Mutating an antibody Fv against a PIN family toxin

The target is a putative PIN family toxin from a toxin-antitoxin system of unclassified Candidatus Altiarchaeales. Its site is mostly helical, with an adjoining loop, and mixes hydrophobic and charged side chains.

Target sequence, possibly one domain of the protein: MKIVADTNTLISAFGWEGNEYQLIEKCLLGEVTMVLSLNILKEFKDVAKRPKFGFGDEDIDEFIDALIRICVVVQPEKKLEVSRDPKDNIILECAISGNVDYIVSGDGDLLDLEEYDGIGIVNAKEVLELIEKE

Starting Fv: VH: EVQLVESGGGLVQPGGSLRLSCAASEFTGDWYRESWVRQAPGKGLEWVSVIYQFNMIAYADSVKGRFTISRDSSKNTLYLQMNSLRAEDTAVYYCARYVVLEHTTYWGQGTLVTVSS VL: DIQMTQPPSPLFASVGDRVTITCRASQSIYKNLAWYQQKPGKAPKLLIYKASNLKSGVPSRFSGSGSETEFTLTISSLQPDDFATYYCQQYADPPYTFGQGTKVEIK

A model of the two together, with the target as the first chain:
Amino acid sequence: MKIVADTNTLISAFGWEGNEYQLIEKCLLGEVTMVLSLNILKEFKDVAKRPKFGFGDEDIDEFIDALIRICVVVQPEKKLEVSRDPKDNIILECAISGNVDYIVSGDGDLLDLEEYDGIGIVNAKEVLELIEKE
Amino acid sequence: EVQLVESGGGLVQPGGSLRLSCAASEFTGDWYRESWVRQAPGKGLEWVSVIYQFNMIAYADSVKGRFTISRDSSKNTLYLQMNSLRAEDTAVYYCARYVVLEHTTYWGQGTLVTVSS
Amino acid sequence: DIQMTQPPSPLFASVGDRVTITCRASQSIYKNLAWYQQKPGKAPKLLIYKASNLKSGVPSRFSGSGSETEFTLTISSLQPDDFATYYCQQYADPPYTFGQGTKVEIK
């Protein structure tokens, strides 16, 4: 099973214990393959540095380094303009380039689509349930 | 192999404070969580708190607001600051390190905390 | 919080007996369950992780089974060294609760 996580899922995994963090541990254990792109990591860093979170710069960099070591990093060849939100297009580009099975998002608008181009759209809890059923 | 050694236990009056330490014998590059688990005399194990790889923290409801878990990575040492101590906090306190890739938890020997008038 | 329930202590057994200890979770924890052995004055010792995986160095007479809410630790032929207290612990969600323990005593 291959997945890509949106930026808010990565922020949740970094900042708080929950399904999102547990999903990253599953990636570390090799129970699921997470695909990322440099654009996703850049957006994560930009969002994580916002003062409202109070995250430390060293902690952010350590998490990014960990993601690079445990995930598959791809470089999408084509830019998409499917969504008016450029952040959605970054996730879709990575998902297509990585040939992933699922996009992991908490965004209601994305979840309501249920799929895109044969790629399922699920939240962190749903994908954990899929992994545990093996 | 990691060895863990707790210290800082002792006798304290209700409402008092103690700070427990847990020194690890070596650093690990592996992904890990660190926990405090306690055992009241003649009773079972009770999970107290955890600190995760990226410093997320969780507490048991019975200690939330009174206890603070922390660590100093430069000293390879885990801490538990215990404030507003109650008789019910009397226990042997263990530190534990779960190493994710090894599927293994390492335990210290425990340190006794007695809260009594 | 997830409640973990074990049978009341003590459980009386003789050397050579097949001993079965159950553990029930108040909600599904899938296979995120560990079994520990503890002897007086000592730290707990991990026996089983992920419900059924035997930790390296633990005797093969120990086995674990179950998933979701019902779990079992089995000692196929009890040895003198196995008289101890056994705890289940869930590690699906914090608080990572333990069962109350089951003490295995000589009959």

Numbering runs sequentially along each chain, and binder residues are marked VH or VL. All structures and binding effects here are computed, not measured. Each variant is compared with the parent sequence, the best design so far.

The first variant changes VH Y to N at position 52 and VL A to Q at position 92. The tyrosine packs against target E17 and Y21, and the alanine's backbone hydrogen-bonds to target Q22. The model expects binding to fall sharply. It cannot place the Fv reliably, so contacts offer no explanation.

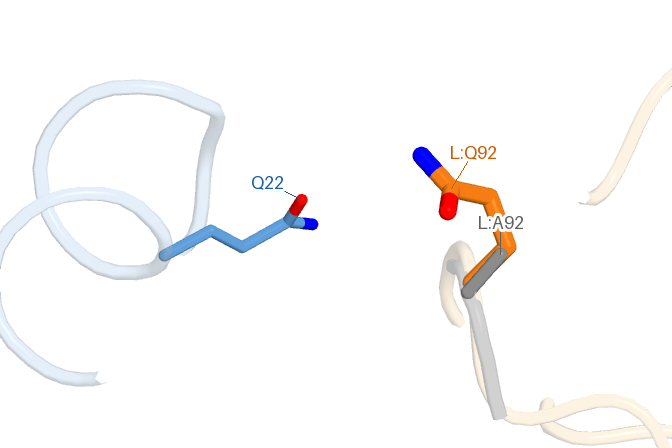
VL A to Q at position 92, overlaid on the parent's pose near target Q22, with the old side chain gray, the new one orange and the target blue. In every panel, a dashed line is a polar contact in that particular model; the text goes by what most predictions agree on, which may be fewer bonds.

The next variant pairs VH Y to N at position 52 with VH M to R at position 56 and VL Y to E at position 91. The methionine lies against target G15, W16 and Y21, while VL Y91 has no steady contact. The prediction is strongly affinity-reducing, with no dependable pose. Burying a charge where methionine sat may be costly, but this variant cannot isolate that effect.

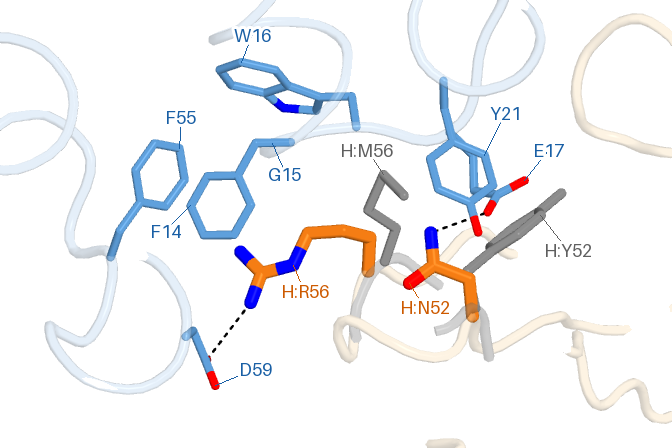
VH M to R at position 56 and Y to N at position 52, with target G15, W16, E17 and Y21.

Now take VH Y to R at position 52, VH V to S at position 100 and VL Y to S at position 30. The old residues touch target E17 and Y21, L28 and L29, and E132, respectively. The predicted effect is much weaker binding. The pose is uncertain, perhaps because three packing side chains are replaced at once.

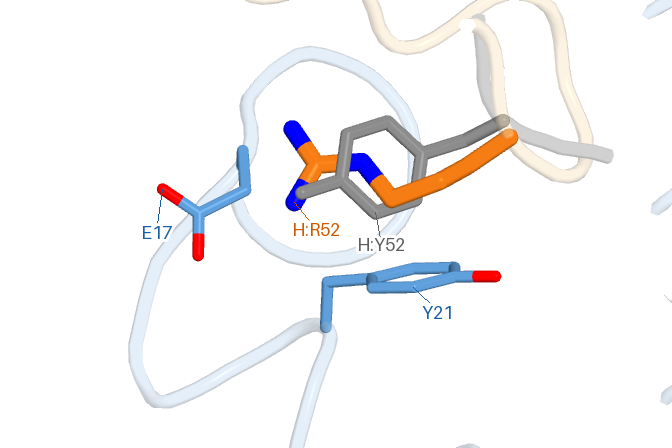
VH Y to R at position 52, overlaid on the parent's pose beside target E17 and Y21.

Another variant combines VH Y to N at position 52, again replacing the ring against target E17 and Y21, with VL Y to F at position 96, which has no steady contact. Think of this pair as a predicted upgrade to binding. VH N52 hydrogen-bonds to target Y21, and VH N52, VH V50 and VL F96 all gain packing on target W16. A smaller residue and a less polar ring plausibly accommodate that tryptophan together. Both mutations enter the parent sequence.

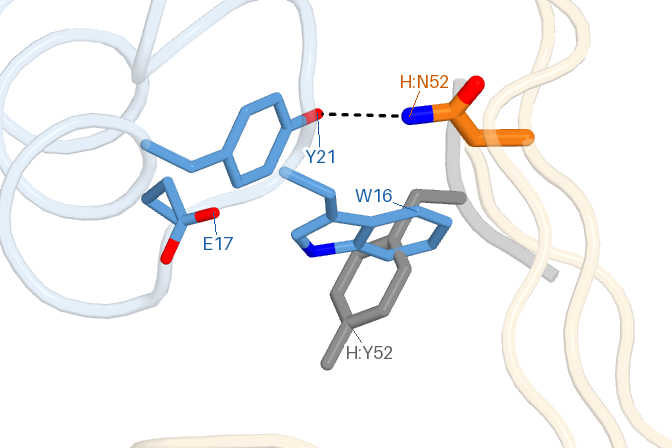
VH Y to N at position 52, with target W16, E17 and Y21.

Next come VH Q to H at position 53, VH L to P at position 101 and VL Y to R at position 30. The glutamine grazes target E62, the leucine packs on L28, and the tyrosine now rests on L128 and E129. The computed outcome is strongly negative for binding. No clear pose emerges. Proline could distort CDR-H3, though any of the three might be responsible.

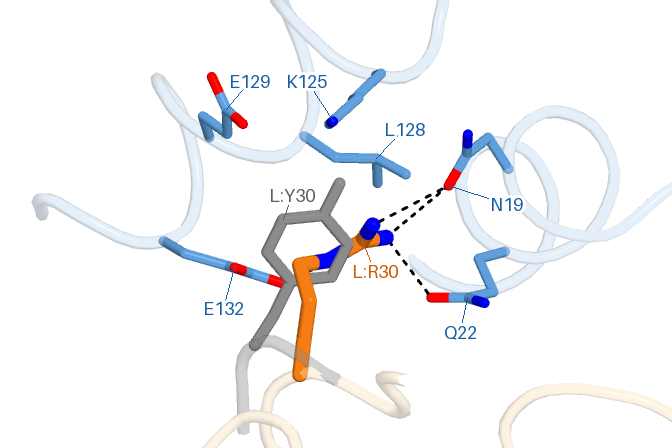
VL Y to R at position 30, with target N19, L128, E129 and E132.

Consider VL A to Q at position 92 alone, where the backbone bonds to target Q22. The model expects binding to rise. The glutamine packs on target G18 and hydrogen-bonds to N19, probably thanks to its longer reach, while VL Y91 takes over the backbone bond to Q22. This mutation is kept. The design differs from the first variant only by VL F96, so that phenylalanine matters in this background.

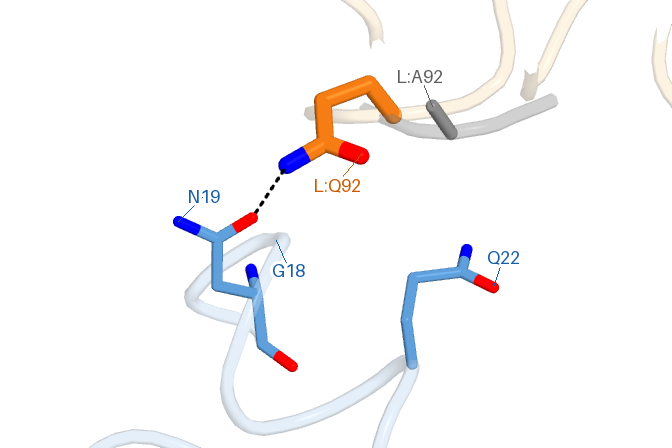
VL A to Q at position 92, with target G18, N19 and Q22.

The following variant changes VH D to K at position 30 and VL Y to N at position 30. The aspartate forms a salt bridge with target R69, and the tyrosine now bonds to N19 and packs on N19 and K125. The pair is predicted to be affinity-reducing. The asparagine hydrogen-bonds to both N19 and K125, but the lysine puts a positive charge beside R69. Repulsion is a plausible cause, although lost tyrosine packing may contribute.

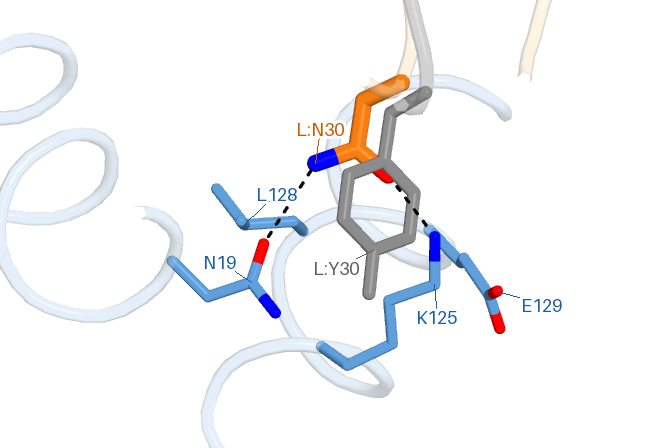
VL Y to N at position 30, with target N19, K125, L128 and E129.

Now change VH L to E at position 101, where the leucine packs on target L28. The expected effect is weaker binding. Glutamate still reaches L28, but its charged tip is presumably a poor partner for a hydrophobic surface.

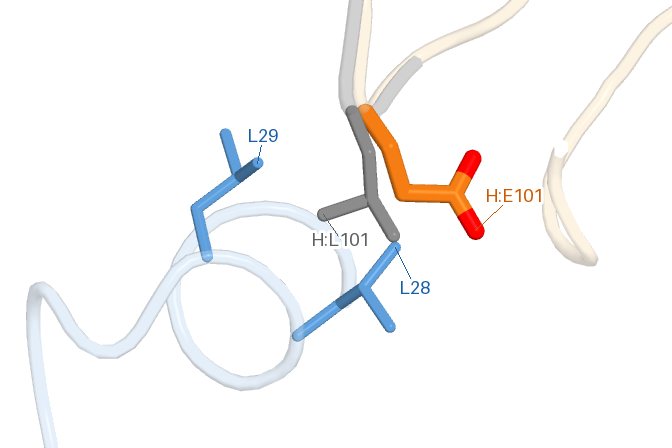
VH L to E at position 101, with target L28 and L29.

Try VH N to F at position 52 with VL Y to L at position 30. The asparagine touches target W16, and the tyrosine contacts N19 and K125. Think of this as a predicted downgrade. The phenylalanine sits on target E17 and Y21, as the original tyrosine did, and both it and VH V50 lack contact with W16. The leucine shifts to L128 and E129 and cannot hydrogen-bond to N19. Either loss could explain the result.

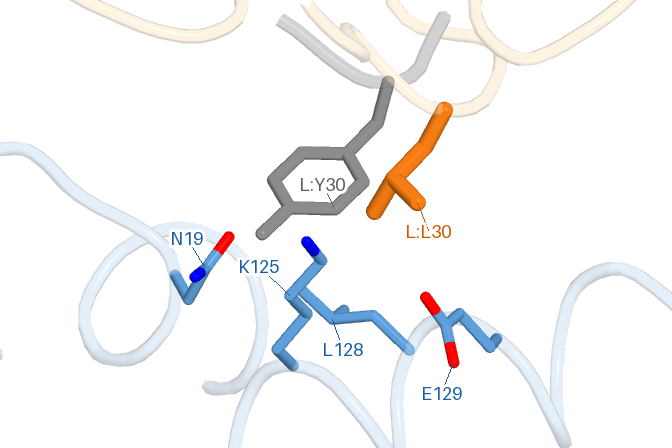
VL Y to L at position 30, with target N19, K125, L128 and E129.

Another variant carries VH F to Y at position 54, VL K to I at position 31 and VL Y to F at position 91. The phenylalanine packs on target E62, F63 and A66, the lysine brushes E132, and the tyrosine's backbone bonds to Q22. Against the parent sequence, computed binding is far poorer. Without a reliable pose, the cause stays open.

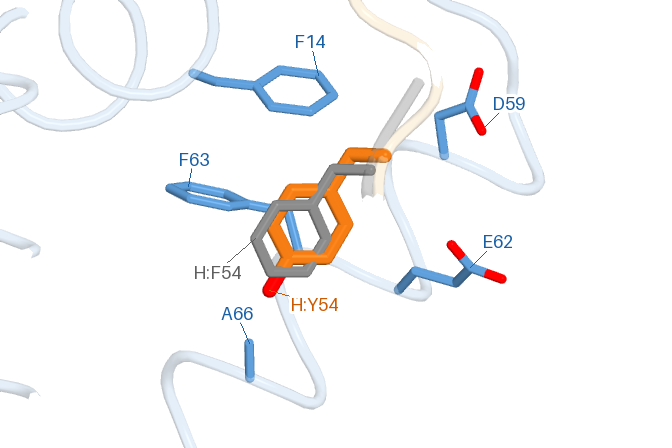
VH F to Y at position 54, with target F14, E62, F63 and A66.

Returning to the leucine against target L28, change VH L to N at position 101. The model expects binding to fall steeply. Asparagine leaves L28 and only skims L29, and the VL hydrogen bonds from Y30 to target N19 and from Y91 to Q22 disappear. Being short and polar, it probably covers this patch even less well than glutamate.

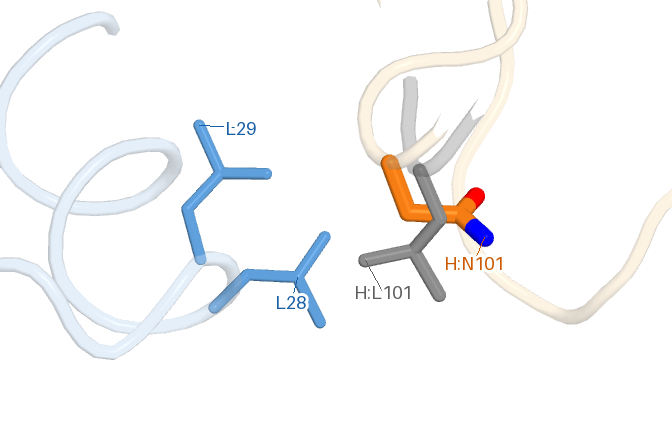
VH L to N at position 101, with target L28 and L29.

Next are VH F to I at position 54, VH V to S at position 100 and VL F to L at position 96. The old residues cover target E62, F63 and A66, then E25, L28 and L29, and W16, respectively. The prediction is strongly affinity-reducing. The Fv finds no settled placement, possibly because three hydrophobic contacts shrink together.

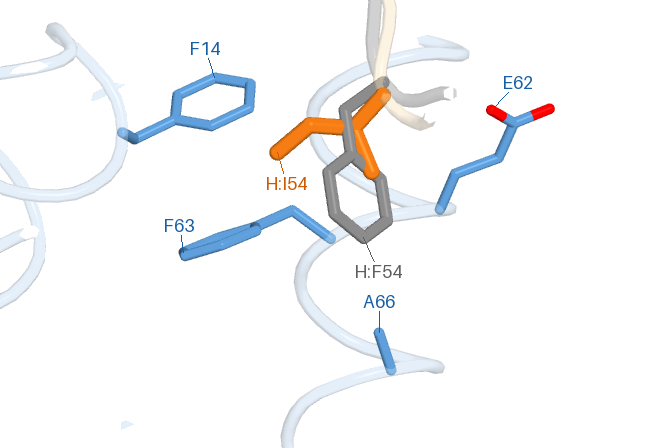
VH F to I at position 54, overlaid on the parent's pose near target E62, F63 and A66.

Now combine VH D to E at position 30, VH F to K at position 54 and VL Q to Y at position 92. The old residues supply the salt bridge to target R69, the packing around F63 and the hydrogen bond to N19. The modelled effect is much weaker binding, with no trustworthy pose. Lysine may suit the F63 patch poorly, but its share is unknown.

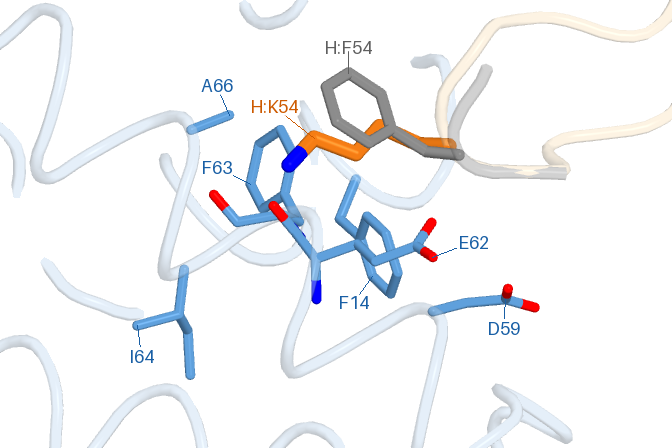
VH F to K at position 54, overlaid on the parent's pose near target E62, F63 and A66.

Take VH A to R at position 58, VL Y to R at position 30 and VL Y to L at position 91. The alanine has no steady contact, VL Y30 touches target N19 and K125, and VL Y91 bonds to Q22 through its backbone. Think of this set as a predicted upgrade. VH R58 hydrogen-bonds to the backbone of target G15 and packs on W16. VL R30 keeps the N19 bond, packs on L128 and forms a salt bridge with E132, while VL L91 preserves the backbone bond. Arginine's reach probably helps, though no single mutation can be credited. All three are kept.

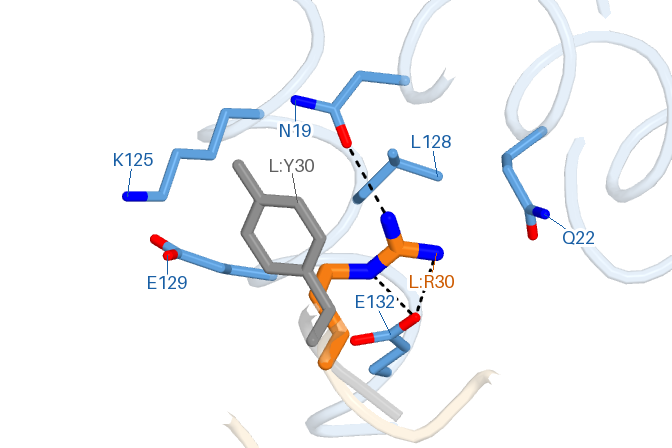
VL Y to R at position 30, with target N19, L128, E129 and E132.

This variant is the best overall, with a confidently modelled interface and predicted binding far better than at the start.

Final Fv: VH: EVQLVESGGGLVQPGGSLRLSCAASEFTGDWYRESWVRQAPGKGLEWVSVINQFNMIRYADSVKGRFTISRDSSKNTLYLQMNSLRAEDTAVYYCARYVVLEHTTYWGQGTLVTVSS VL: DIQMTQPPSPLFASVGDRVTITCRASQSIRKNLAWYQQKPGKAPKLLIYKASNLKSGVPSRFSGSGSETEFTLTISSLQPDDFATYYCQQLQDPPFTFGQGTKVEIK

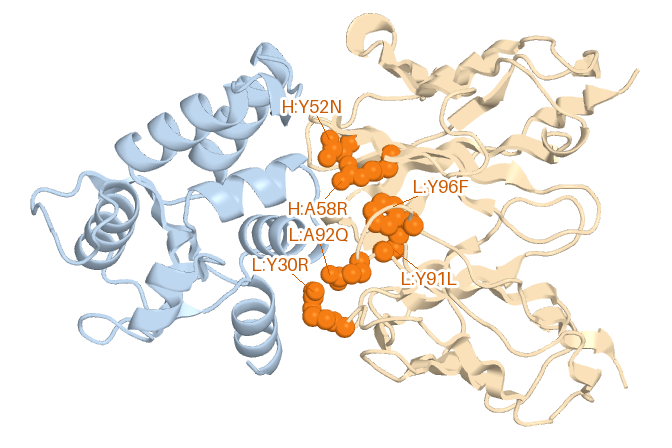
The final complex, with the target pale blue, the Fv pale orange and side chains that differ from the start as orange spheres.

For this target, the predictions favor enclosing W16 with a small residue at VH 52, phenylalanine at VL 96, and packing from VH R33, V50, M56 and R58. They favor hydrophobic cover for target L28 and L29 from VH W31, V100 and L101, and phenylalanine at VH 54 against target F63, although that position was never changed alone. Around these patches, they favor long polar side chains at VL 92 and VL 30 reaching target N19, and complementary charges: VL R30 with target E132, VH R33 with E25, and VH D30 with R69. They argue against polar residues at VH 101 and, less directly, against a large ring at VH 52 or a positive charge at VH 30.